Substitutions in a nanobody against DNA-binding protein inhibitor Id-2-related protein

The target is DNA-binding protein inhibitor Id-2-related protein: MSLTPELVAELEVLALFPLDSSQEGLKIHQTAAPKHIAAAQRLFDKDLTDQPDGGYLTSLGRDAAQNVQTVLTILREQETA

The starting nanobody, numbered sequentially rather than by an antibody scheme: DVQLVESGGGLVQAGGSLRVSCAASGRTFSIKLMGWFRQAPGKEREFVAAIFWEDGETYYADSVKGRFTISRDSAKNTVYLQMNSLKPEDTAVYYCAASLEGILSFSGGQKLWDYWGQGTQVTVSS

Co-folded model of the target and the binder:
């Protein structure tokens, strides 16, 4: 199983959502990287966010974002000297 | 590097108006959006308003919508927050923030807001 560029971009957007605040939303503007603009649309199409350009996470989206951020935290801790 | 300097804070009576300003200097061509956050004592920093530099698109927190207006002066690299119909609940330190990414974060967290000003105190007396 491989991570496609599209899946990687979706994970990157999920990783940007702030989960440690009561204000957890994003807005991905037309000046953002094209891969992230397209990823935001796909996350919305998958019912992980409430707007095609970000907005707020759904319940499922929050679970996904939390898992992504937890995994990234673990991996980053293993690469530091 | 980008430096942000707020001004225009002060004391105002409830129902009054106040305008705060934020002047950007340094590598300002890199800025994709600017915004205002506020923080009252004992509370987390909360989003107030933002404006995208390229097209002037604006966003507001529900708590200030209809009362506050964010605007920009591209020639001066300055954003303004016009605050009308002020309430005691609007009392806070108001922080200007800038992002080099085309992504607006409604959180005051560090991930997407690259630069912050020192803050300006706004106090609304009842």
């Amino acid at each position: 199983m491989s991570l496609t560029p599209e899946l990687v971009a979706e994970l990157e957007v999920l990783a940007l959502f702030p989960l440690d605040s009561s204000q957890e939303g994003l807005k991905i503007h037309q000046t953002a990287a094209p891969k992230h603009i397209a990823a935001a649309q796909r996350l919305f199409d998958k019912d992980l966010t409430d707007q095609p350009d970000g907005g707020y996470l759904t319940s499922l989206g929050r679970d996904a974002a939390q898992n992504v951020q937890t995994v990234l935290t673990i991996l980053r801790e293993q690469e530091t000297a | 590097d980008v430096q942000l300097v707020e001004s225009g804070g002060g004391l105002v009576q409830a129902g009054g108006s106040l305008r705060v300003s934020c002047a950007a200097s340094g590598r300002t061509f890199s800025i994709k959006l600017m915004g205002w956050f506020r923080q009252a004592p004992g509370k987390e920093r909360e989003f107030v308003a933002a404006i995208f530099w390229e097209d002037g698109e604006t966003y507001y927190a529900d708590s200030v919508k209809g009362r506050f207006t964010i605007s920009r002066d591209s020639a001066k690299n300055t954003v303004y927050l016009q605050m009308n119909s002020l309430k005691p609940e609007d009392t806070a330190v108001y922080y200007c923030a800038a992002s080099l990414e085309g992504i607006l974060s409604f959180s005051g967290g560090q991930k997407l807001w690259d630069y912050w000003g020192q803050g300006t105190q706004v106090t609304v007396s009842s």

All structures and binding changes here are computed predictions, not measurements.

1. The first mutant changes the binder's Gly102 to Tyr and Leu104 to Trp, both in CDR3. In the starting design, our baseline, Gly102 makes a backbone hydrogen bond with target His29, while Leu104 makes one with target Lys27 and rests against that residue. The pair is predicted to be very detrimental to binding. No reliable complex emerges, so there are no new contacts to inspect. Large rings may crowd a stretch where the two backbones need to lie close together.

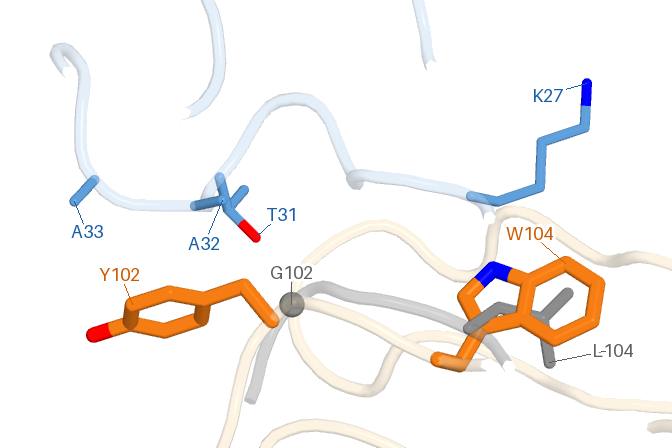
Gly102 to Tyr and Leu104 to Trp near target Lys27, Thr31, Ala32 and Ala33, with old side chains gray, new ones orange and target residues blue. The close-ups each come from a single predicted structure, whose polar contacts are dashed; the description keeps to bonds found in a majority of the models.

2. Next come Phe52 to Ile in CDR2, and Leu104 to Phe, Ser105 to Asp and Lys111 to Ala in CDR3. Phe52 lies against target His29 and Leu104 against target Lys27. Ser105 only grazes the target's Gly25 and Leu26, and Lys111 its Ala15 and Leu16. These substitutions render the binder far less sticky in the model, with no dependable placement. Losing the ring beside His29 could matter, as could putting a charge near the greasy Leu26.

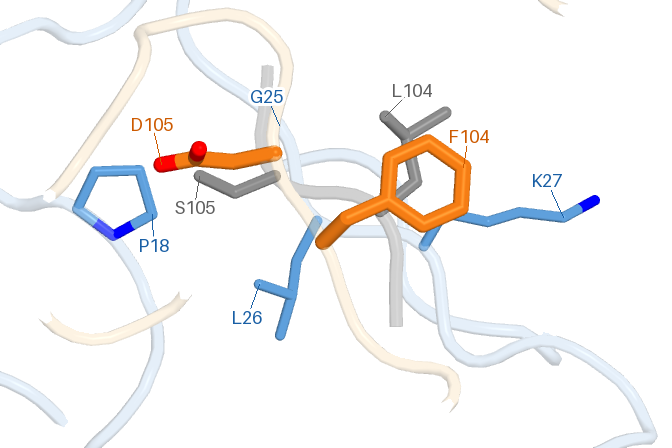
Leu104 to Phe and Ser105 to Asp, with target Pro18, Gly25, Leu26 and Lys27.

3. This mutant takes Phe52 to Pro and Ser105 to Ile, replacing the ring on target His29 and the small side chain at the edge of target Gly25 and Leu26. Once both are in the sequence, predicted affinity is much lower. The binding mode is unresolved. I suspect the proline, which removes the aromatic contact and constrains the CDR2 backbone, although the isoleucine cannot be cleared.

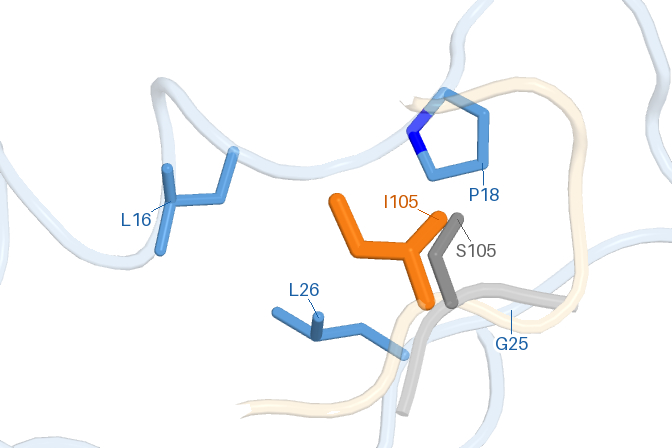
Ser105 to Ile, with target Leu16, Pro18, Gly25 and Leu26.

4. Here the substitutions are Lys32 to Arg in CDR1, Phe52 to Pro, Glu54 to Asp and Leu104 to Arg. On the target, Lys32 brushes Thr31, Phe52 contacts His29, Glu54 hydrogen-bonds to Gln30 and leans on Thr31, and Leu104 pairs with Lys27. Against the baseline, the mutant's computed binding is judged far worse, and it finds no convincing position. Besides the proline, a possible problem is that Arg104 would bring positive charge next to the target's lysine.

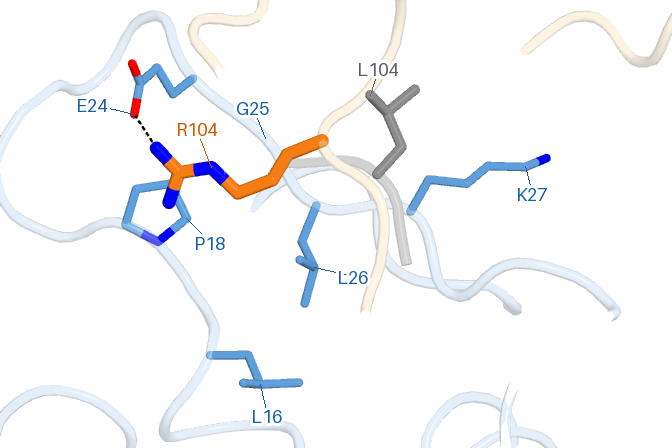
Leu104 to Arg, with target Leu16, Pro18 and Glu24 through Lys27.

5. Further along CDR3, Gln110 goes to His and Lys111 to Arg. Gln110 has no consistent contact with the target, and Lys111 is just within reach of its Ala15 and Leu16. The predicted change in binding is an increase, so this mutant becomes the baseline. His110 hydrogen-bonds to the backbone of target Leu16 and sits against Leu16 and Pro18, while Arg111 remains as peripheral as the lysine was. A ring offering both a flat face and a polar nitrogen plausibly suits that spot, though the two substitutions are not separated.

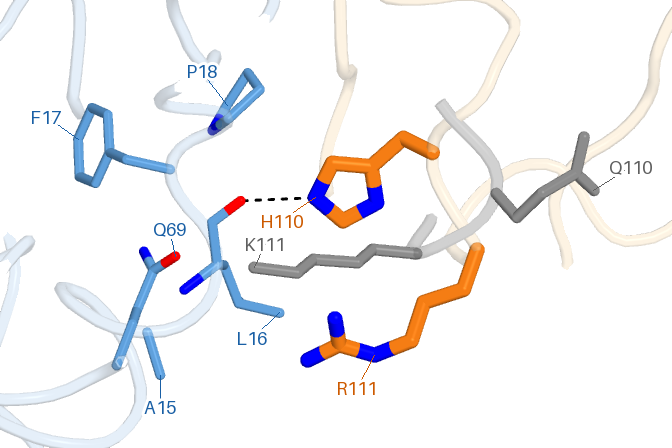
Gln110 to His and Lys111 to Arg, with target Ala15, Leu16, Phe17, Pro18 and Gln69.

6. On that baseline we try Glu57 to Ala, Gly102 to Val, Ser105 to Tyr and His110 back to Gln. Glu57 skims target His29, Gly102 bonds to its backbone, Ser105 hardly reaches target Gly25 and Leu26, and His110 holds target Leu16 and Pro18. The result is predicted to be a tighter binder, and all four substitutions carry forward alongside Arg111.

Val102 keeps the backbone bond and adds packing on target Ala32, and Tyr105 covers target Pro18 and Leu26. Ala57 stays marginal, and Gln110 gives up the histidine's contacts. Elsewhere, Ile103 picks up target Leu16 but leaves Ile28, Phe106 gains a backbone bond to target Gly25 and packing on Tyr56, and Glu54 eases off target Thr31. The likeliest explanation is that valine and tyrosine bury nonpolar surface that glycine and serine left uncovered, but the credit belongs to the set.

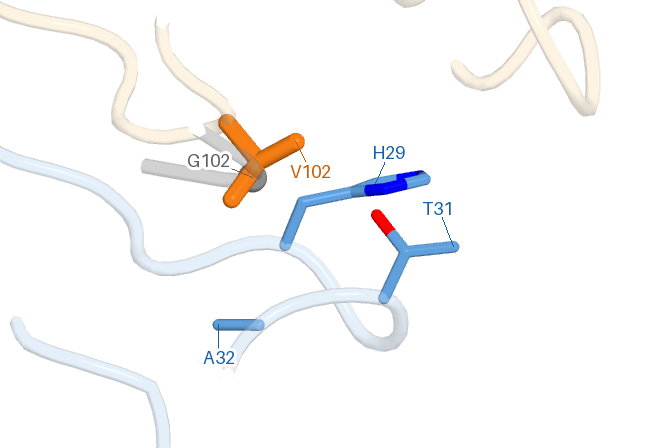
Gly102 to Val, with target His29, Thr31 and Ala32.

7. Now take Phe52 to Leu, Glu54 to Gln, Tyr59 to Arg and Ser107 to Asn. Phe52 rests on target His29, Glu54 grazes target Thr31, and Tyr59 lies along target Lys27. Ser107 hydrogen-bonds to target Ser21 and meets target Gln23 through packing and a backbone bond. In this binder, the combination is expected to harm binding badly, leaving no trustworthy arrangement. Arginine may be repelled by Lys27, and asparagine may not fit the serine's niche.

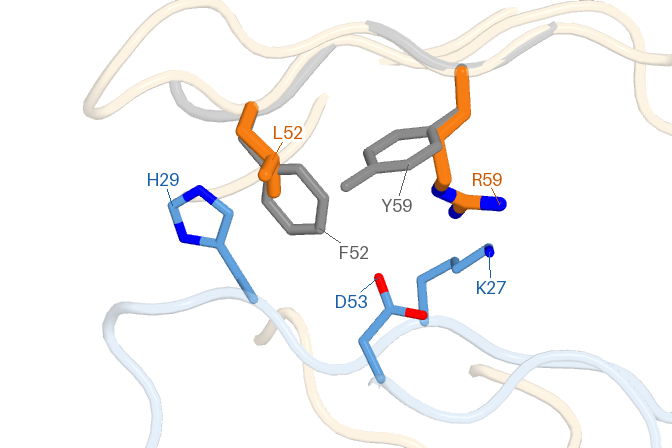
Tyr59 to Arg and Phe52 to Leu, laid onto the earlier design's pose, with target Lys27, His29 and Asp53.

8. This mutant has Ile103 to Val and Leu112 to Pro. Ile103 spans the target's Leu16 and Leu26, and Leu112 sits on its Pro18. The pair makes the modelled binder much less sticky. Val103 reaches Leu26 but no longer Leu16, and Pro112 has no lasting contact. Leu104 also stops packing on target Lys27, and Ser107 loses its hydrogen bonds to target Ser21 and Gln23. Less coverage of the hydrophobic patch, perhaps with a proline-induced change in loop shape, seems to loosen other parts of CDR3.

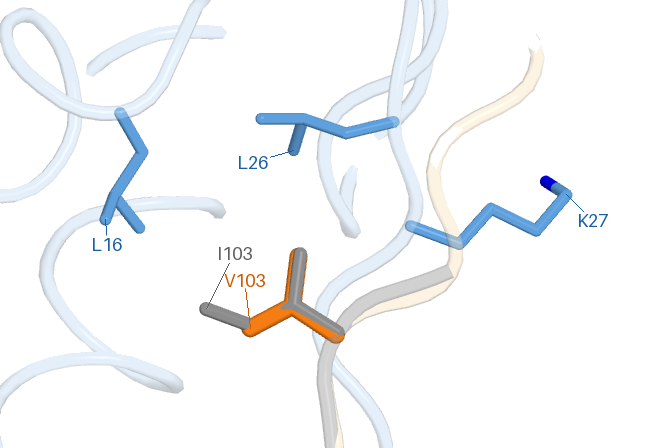
Ile103 to Val, with target Leu16, Leu26 and Lys27.

9. The substitutions here are Phe52 to Asn, Val102 to Ser, Leu104 to Tyr and Tyr105 to Phe. On the target side, Phe52 touches His29, Val102 engages His29 and Ala32, Leu104 engages Lys27, and Tyr105 covers Pro18 and Leu26. With these in place, computed affinity falls steeply. The model cannot settle on a complex. Polar residues at 52 and 102 probably give up useful nonpolar packing, and the ring at 104 may add crowding.

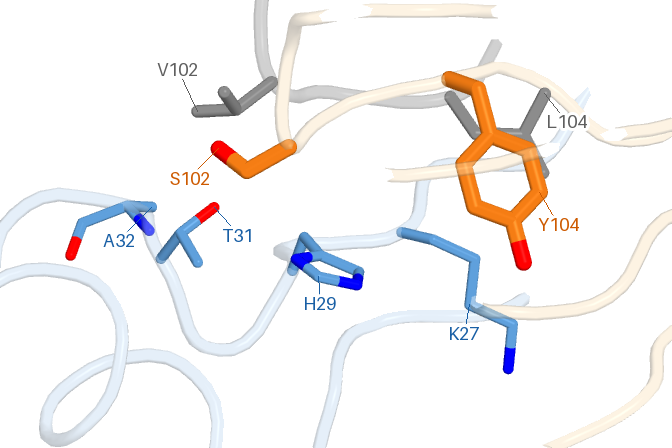
Val102 to Ser and Leu104 to Tyr, with target Lys27, His29, Thr31 and Ala32.

10. Next are Tyr59 to Glu, Val102 to Met, Ile103 to Leu and Tyr105 to Phe. Their present target partners are Lys27 for Tyr59, His29 and Ala32 for Val102, Leu16 and Leu26 for Ile103, and Pro18 and Leu26 for Tyr105. Compared with the baseline, predicted binding is judged worse. Yet all those contacts survive, Met102 adds packing on target His29, Leu103 reaches target Ile28, and Phe106 now touches target Leu26. Glu59 lies against Lys27 without forming a salt bridge. The contacts do not explain the drop. One guess is that the β-branched valine and isoleucine are better at holding an extended backbone.

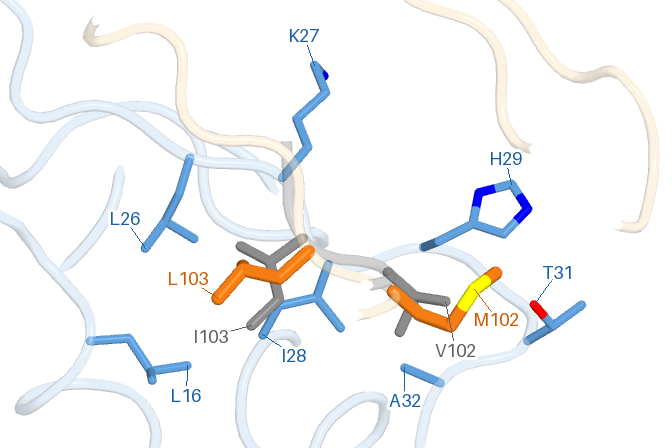
Val102 to Met and Ile103 to Leu, with target Leu16, Leu26 through His29, Thr31 and Ala32.

11. This one combines Glu54 to Asn, Ile103 to Glu, Leu104 to Trp and Phe106 to Leu. Glu54 is only loosely near target Thr31, Ile103 covers the target's Leu16 and Leu26, and Leu104 pairs with its Lys27. Phe106 bonds to the backbone of target Gly25 and nestles against Gly25, Lys27 and Tyr56. The predicted effect on binding is a large decrease, with no credible docking. Burying a carboxylate between leucines would be costly, which makes Glu103 a natural suspect.

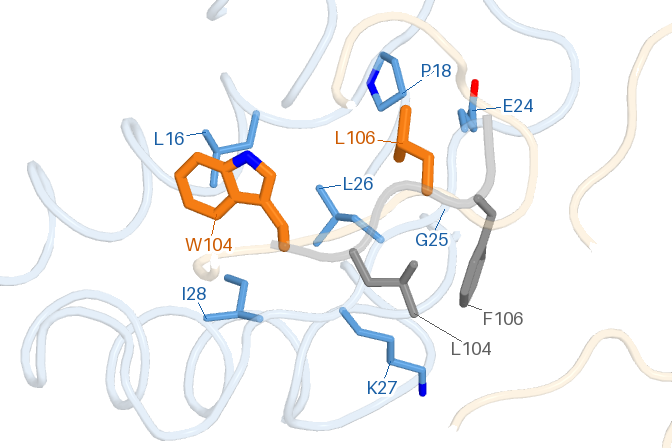
Phe106 to Leu and Leu104 to Trp, laid onto the earlier design's pose, with target Leu16, Pro18 and Glu24 through Ile28.

12. Now Glu54 goes to Asp, Val102 to Gly, Leu104 to Ile and Tyr105 to Thr. On the target, the old residues respectively graze Thr31, engage His29 and Ala32, pair with Lys27, and cover Pro18 and Leu26. The model makes this a far looser binder than the baseline.

Asp54 stays marginal and Thr105 still touches Pro18 and Leu26. Gly102 and Ile104 keep their backbone bonds but lose packing on Ala32 and Lys27, respectively. The binder's Phe106 also leaves Lys27, and its Ser107 loses the bonds to target Ser21 and Gln23. New packing of Ile103 on target Ile28 and Leu112 on target Leu16 does not compensate. Backbone pairing apparently needs well-fitted side chains around it.

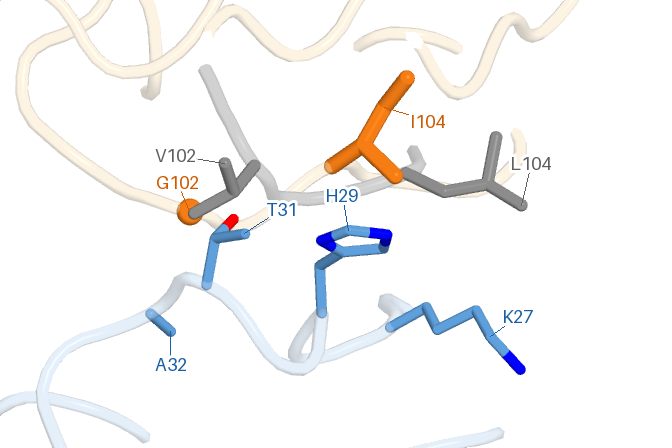
Val102 to Gly and Leu104 to Ile, with target Lys27, His29, Thr31 and Ala32.

13. Consider Asp55 to Gln with Val102 to Ser. Asp55, in CDR2, hydrogen-bonds to target His29 and Gln30 and presses against His29, while Val102 bonds to the His29 backbone and touches target Ala32. Applied to the baseline, the pair is predicted to be strongly detrimental. Gln55 still touches His29 but loses the hydrogen bonds, and Leu104 slips off the Lys27 side chain of the target. Ser102 keeps valine's contacts and adds a hydrogen bond and packing with target Thr31. That gain probably cannot make up for losing a short carboxylate well placed for His29 and Gln30.

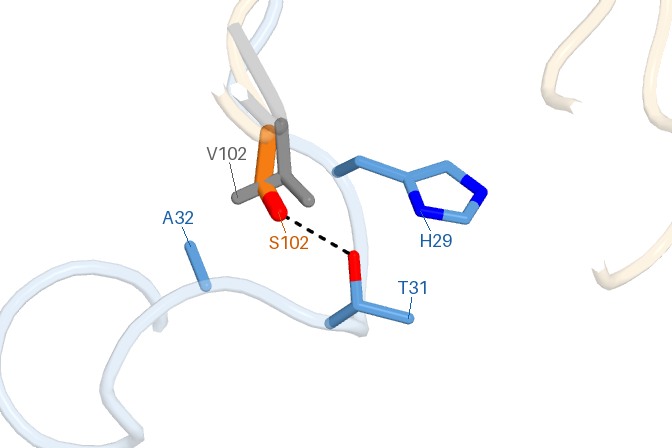
Val102 to Ser, with target His29, Thr31 and Ala32.

14. This mutant carries Phe52 to Tyr, Tyr59 to Ile, Leu104 to Met and Leu112 to Ile. Phe52 contacts target His29, Tyr59 and Leu104 both lie against target Lys27, and Leu112 meets target Pro18. Together the substitutions leave the binder far less sticky by prediction, and its placement is uncertain. The chemistry changes only modestly, so shape may be the issue, particularly with both residues reshaped beside the lysine's long hydrocarbon stem.

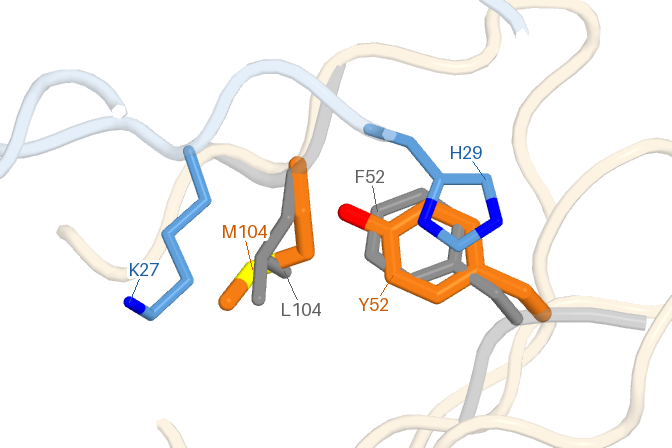
Leu104 to Met and Phe52 to Tyr, with target Lys27 and His29.

15. Here we have Phe52 to Leu, Tyr105 to Phe, Phe106 to Trp and Leu112 to Lys. On the target, Phe52 contacts His29, Tyr105 and Leu112 share Pro18, Tyr105 also reaches Leu26, and Phe106 fits among Gly25, Lys27 and Tyr56. Once these are made, expected affinity is much lower, and no clear complex forms. Phe105 keeps its contacts in mutant 10, so I look first to the lost ring at 52, the larger ring at 106 or the charge at 112.

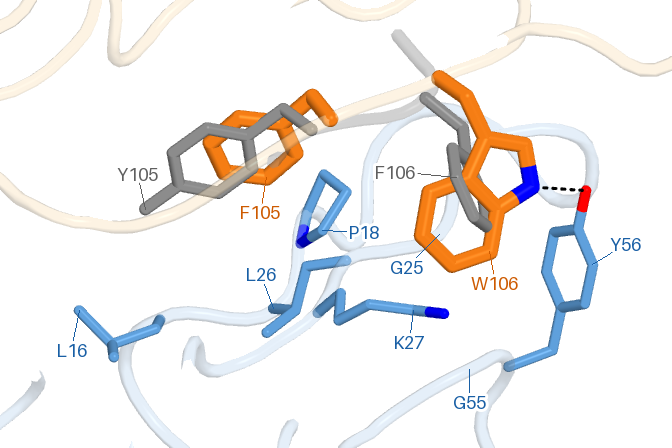
Phe106 to Trp and Tyr105 to Phe, with target Leu16, Pro18, Gly25, Leu26, Lys27, Gly55 and Tyr56.

16. The next set is Asp55 to Pro, Tyr59 to His, Ile103 to Arg and Ser107 to Lys. Asp55 bonds to target His29 and Gln30, Tyr59 flanks target Lys27, Ile103 covers target Leu16 and Leu26, and Ser107 bonds to target Ser21 and Gln23. Set against the baseline, modelled binding is judged much worse, without a firm orientation. Proline cannot reproduce aspartate's side-chain bonds, and long cations look ill suited to both the leucine patch and the serine's niche.

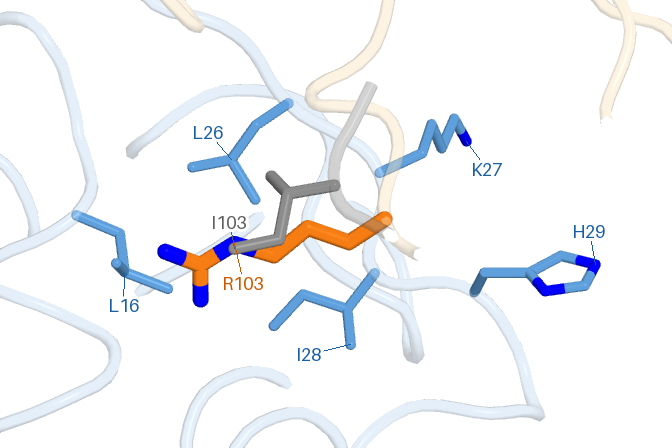
Ile103 to Arg, laid onto the earlier design's pose, with target Leu16 and Leu26 through His29.

17. This mutant changes Asp55 to Asn, Tyr105 to Phe, Phe106 to Ser and Leu112 to Tyr. Asp55 holds the target's His29 and Gln30, and the other three cover its Pro18 and Leu26 (Tyr105), Gly25, Lys27 and Tyr56 (Phe106), and Pro18 again (Leu112). The computed change in binding is a sharp decrease. With no reliable structure, I can only suggest that serine leaves the phenylalanine's space empty and that neutral asparagine is a weaker partner for His29.

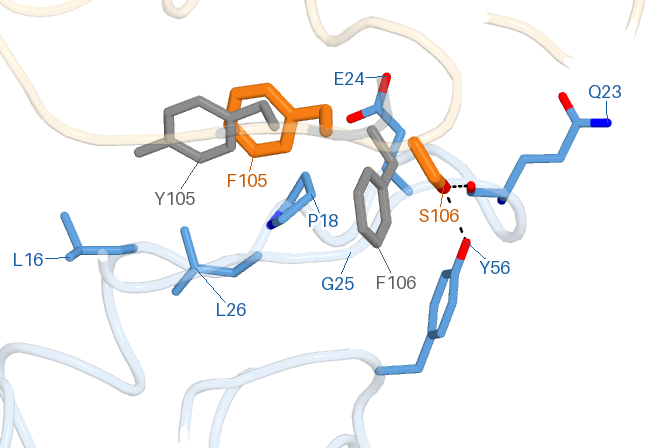
Phe106 to Ser and Tyr105 to Phe, with target Leu16, Pro18, Gln23 through Leu26, and Tyr56.

18. Now the pair is Asp55 to Tyr and Phe106 to Val. Asp55 supplies hydrogen bonds to target His29 and Gln30, and Phe106 lies over target Gly25 between Lys27 and Tyr56. The resulting binder is predicted to be far looser, with no well-defined binding mode. Tyrosine is unlikely to match the compact carboxylate's geometry, and valine lacks the flat face that can settle over a glycine.

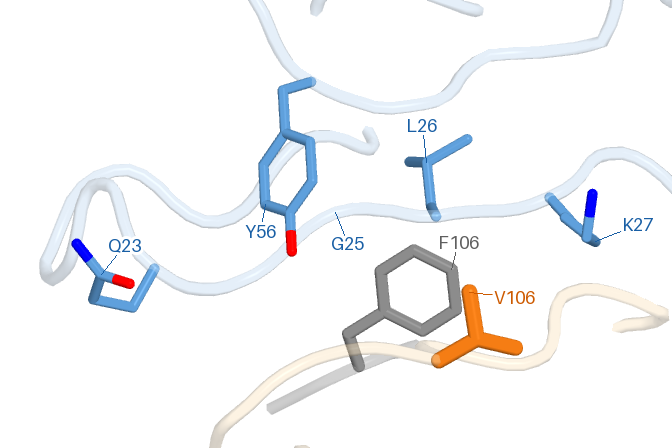
Phe106 to Val, with target Gln23, Gly25, Leu26, Lys27 and Tyr56.

19. This mutant takes Leu104 to Gln and Ser107 to Met. Leu104 meets target Lys27 through backbone and side chain, and Ser107 hydrogen-bonds to target Ser21 and the backbone of Gln23. These substitutions are predicted to be highly detrimental to binding, and again no dependable complex appears. Glutamine probably suits the lysine's stem less well than leucine does, while methionine adds bulk and removes a hydroxyl at a polar loop.

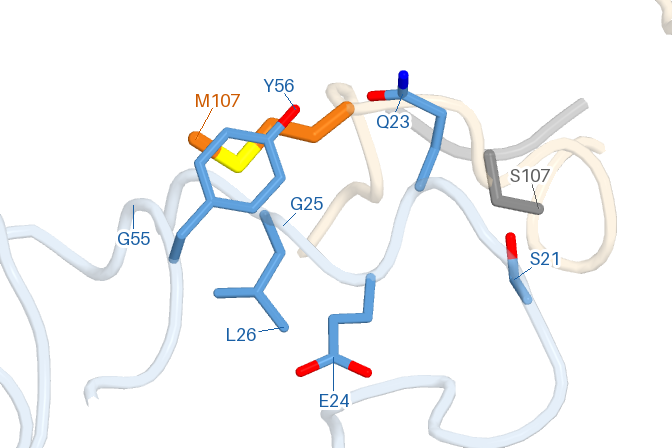
Ser107 to Met, laid onto the earlier design's pose, with target Ser21, Gln23 through Leu26, Gly55 and Tyr56.

The best design overall is mutant 6, which differs from the start by Glu57 to Ala, Gly102 to Val, Ser105 to Tyr and Lys111 to Arg. It is predicted to bind better than the starting nanobody, with moderate confidence in the interface.

Its sequence is: DVQLVESGGGLVQAGGSLRVSCAASGRTFSIKLMGWFRQAPGKEREFVAAIFWEDGATYYADSVKGRFTISRDSAKNTVYLQMNSLKPEDTAVYYCAASLEVILYFSGGQRLWDYWGQGTQVTVSS

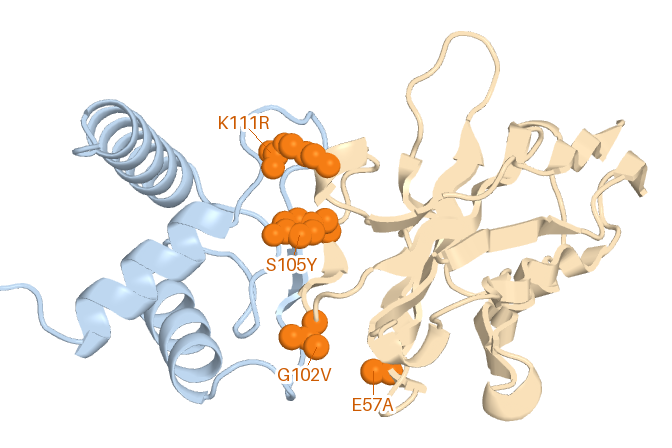
The whole final complex, with the target pale blue, the binder pale orange and the side chains that differ from the start as orange spheres.

The predictions favor a CDR3 that runs along the target's Gly25 to His29 segment, with backbone hydrogen bonds from binder positions 102, 104 and 106. Around that pairing they favor closely fitted, largely nonpolar side chains: Val102 by target Ala32, Ile103 across Leu16 and Leu26, Leu104 on Lys27, Tyr105 over Pro18 and Leu26, Phe106 against Gly25, Lys27 and Tyr56, and Leu112 on Pro18. Position 107 seems to need a small polar residue for target Ser21 and Gln23.

In CDR2, the favored residues are Phe52 against target His29, the short acidic Asp55 bonding to His29 and Gln30, and aromatic Tyr59 along Lys27. At the rim of the final model, the binder's Arg111 forms a salt bridge with target Asp20, and its framework Glu44 hydrogen-bonds to target Ser22.

The predictions argue against charge at 103, large rings at 104, bulk at 107, and replacing Phe52, Asp55 or Phe106, even with close relatives. Extra contacts alone do not guarantee a predicted gain. Since every mutant changes several residues at once, these preferences are inferences from combinations.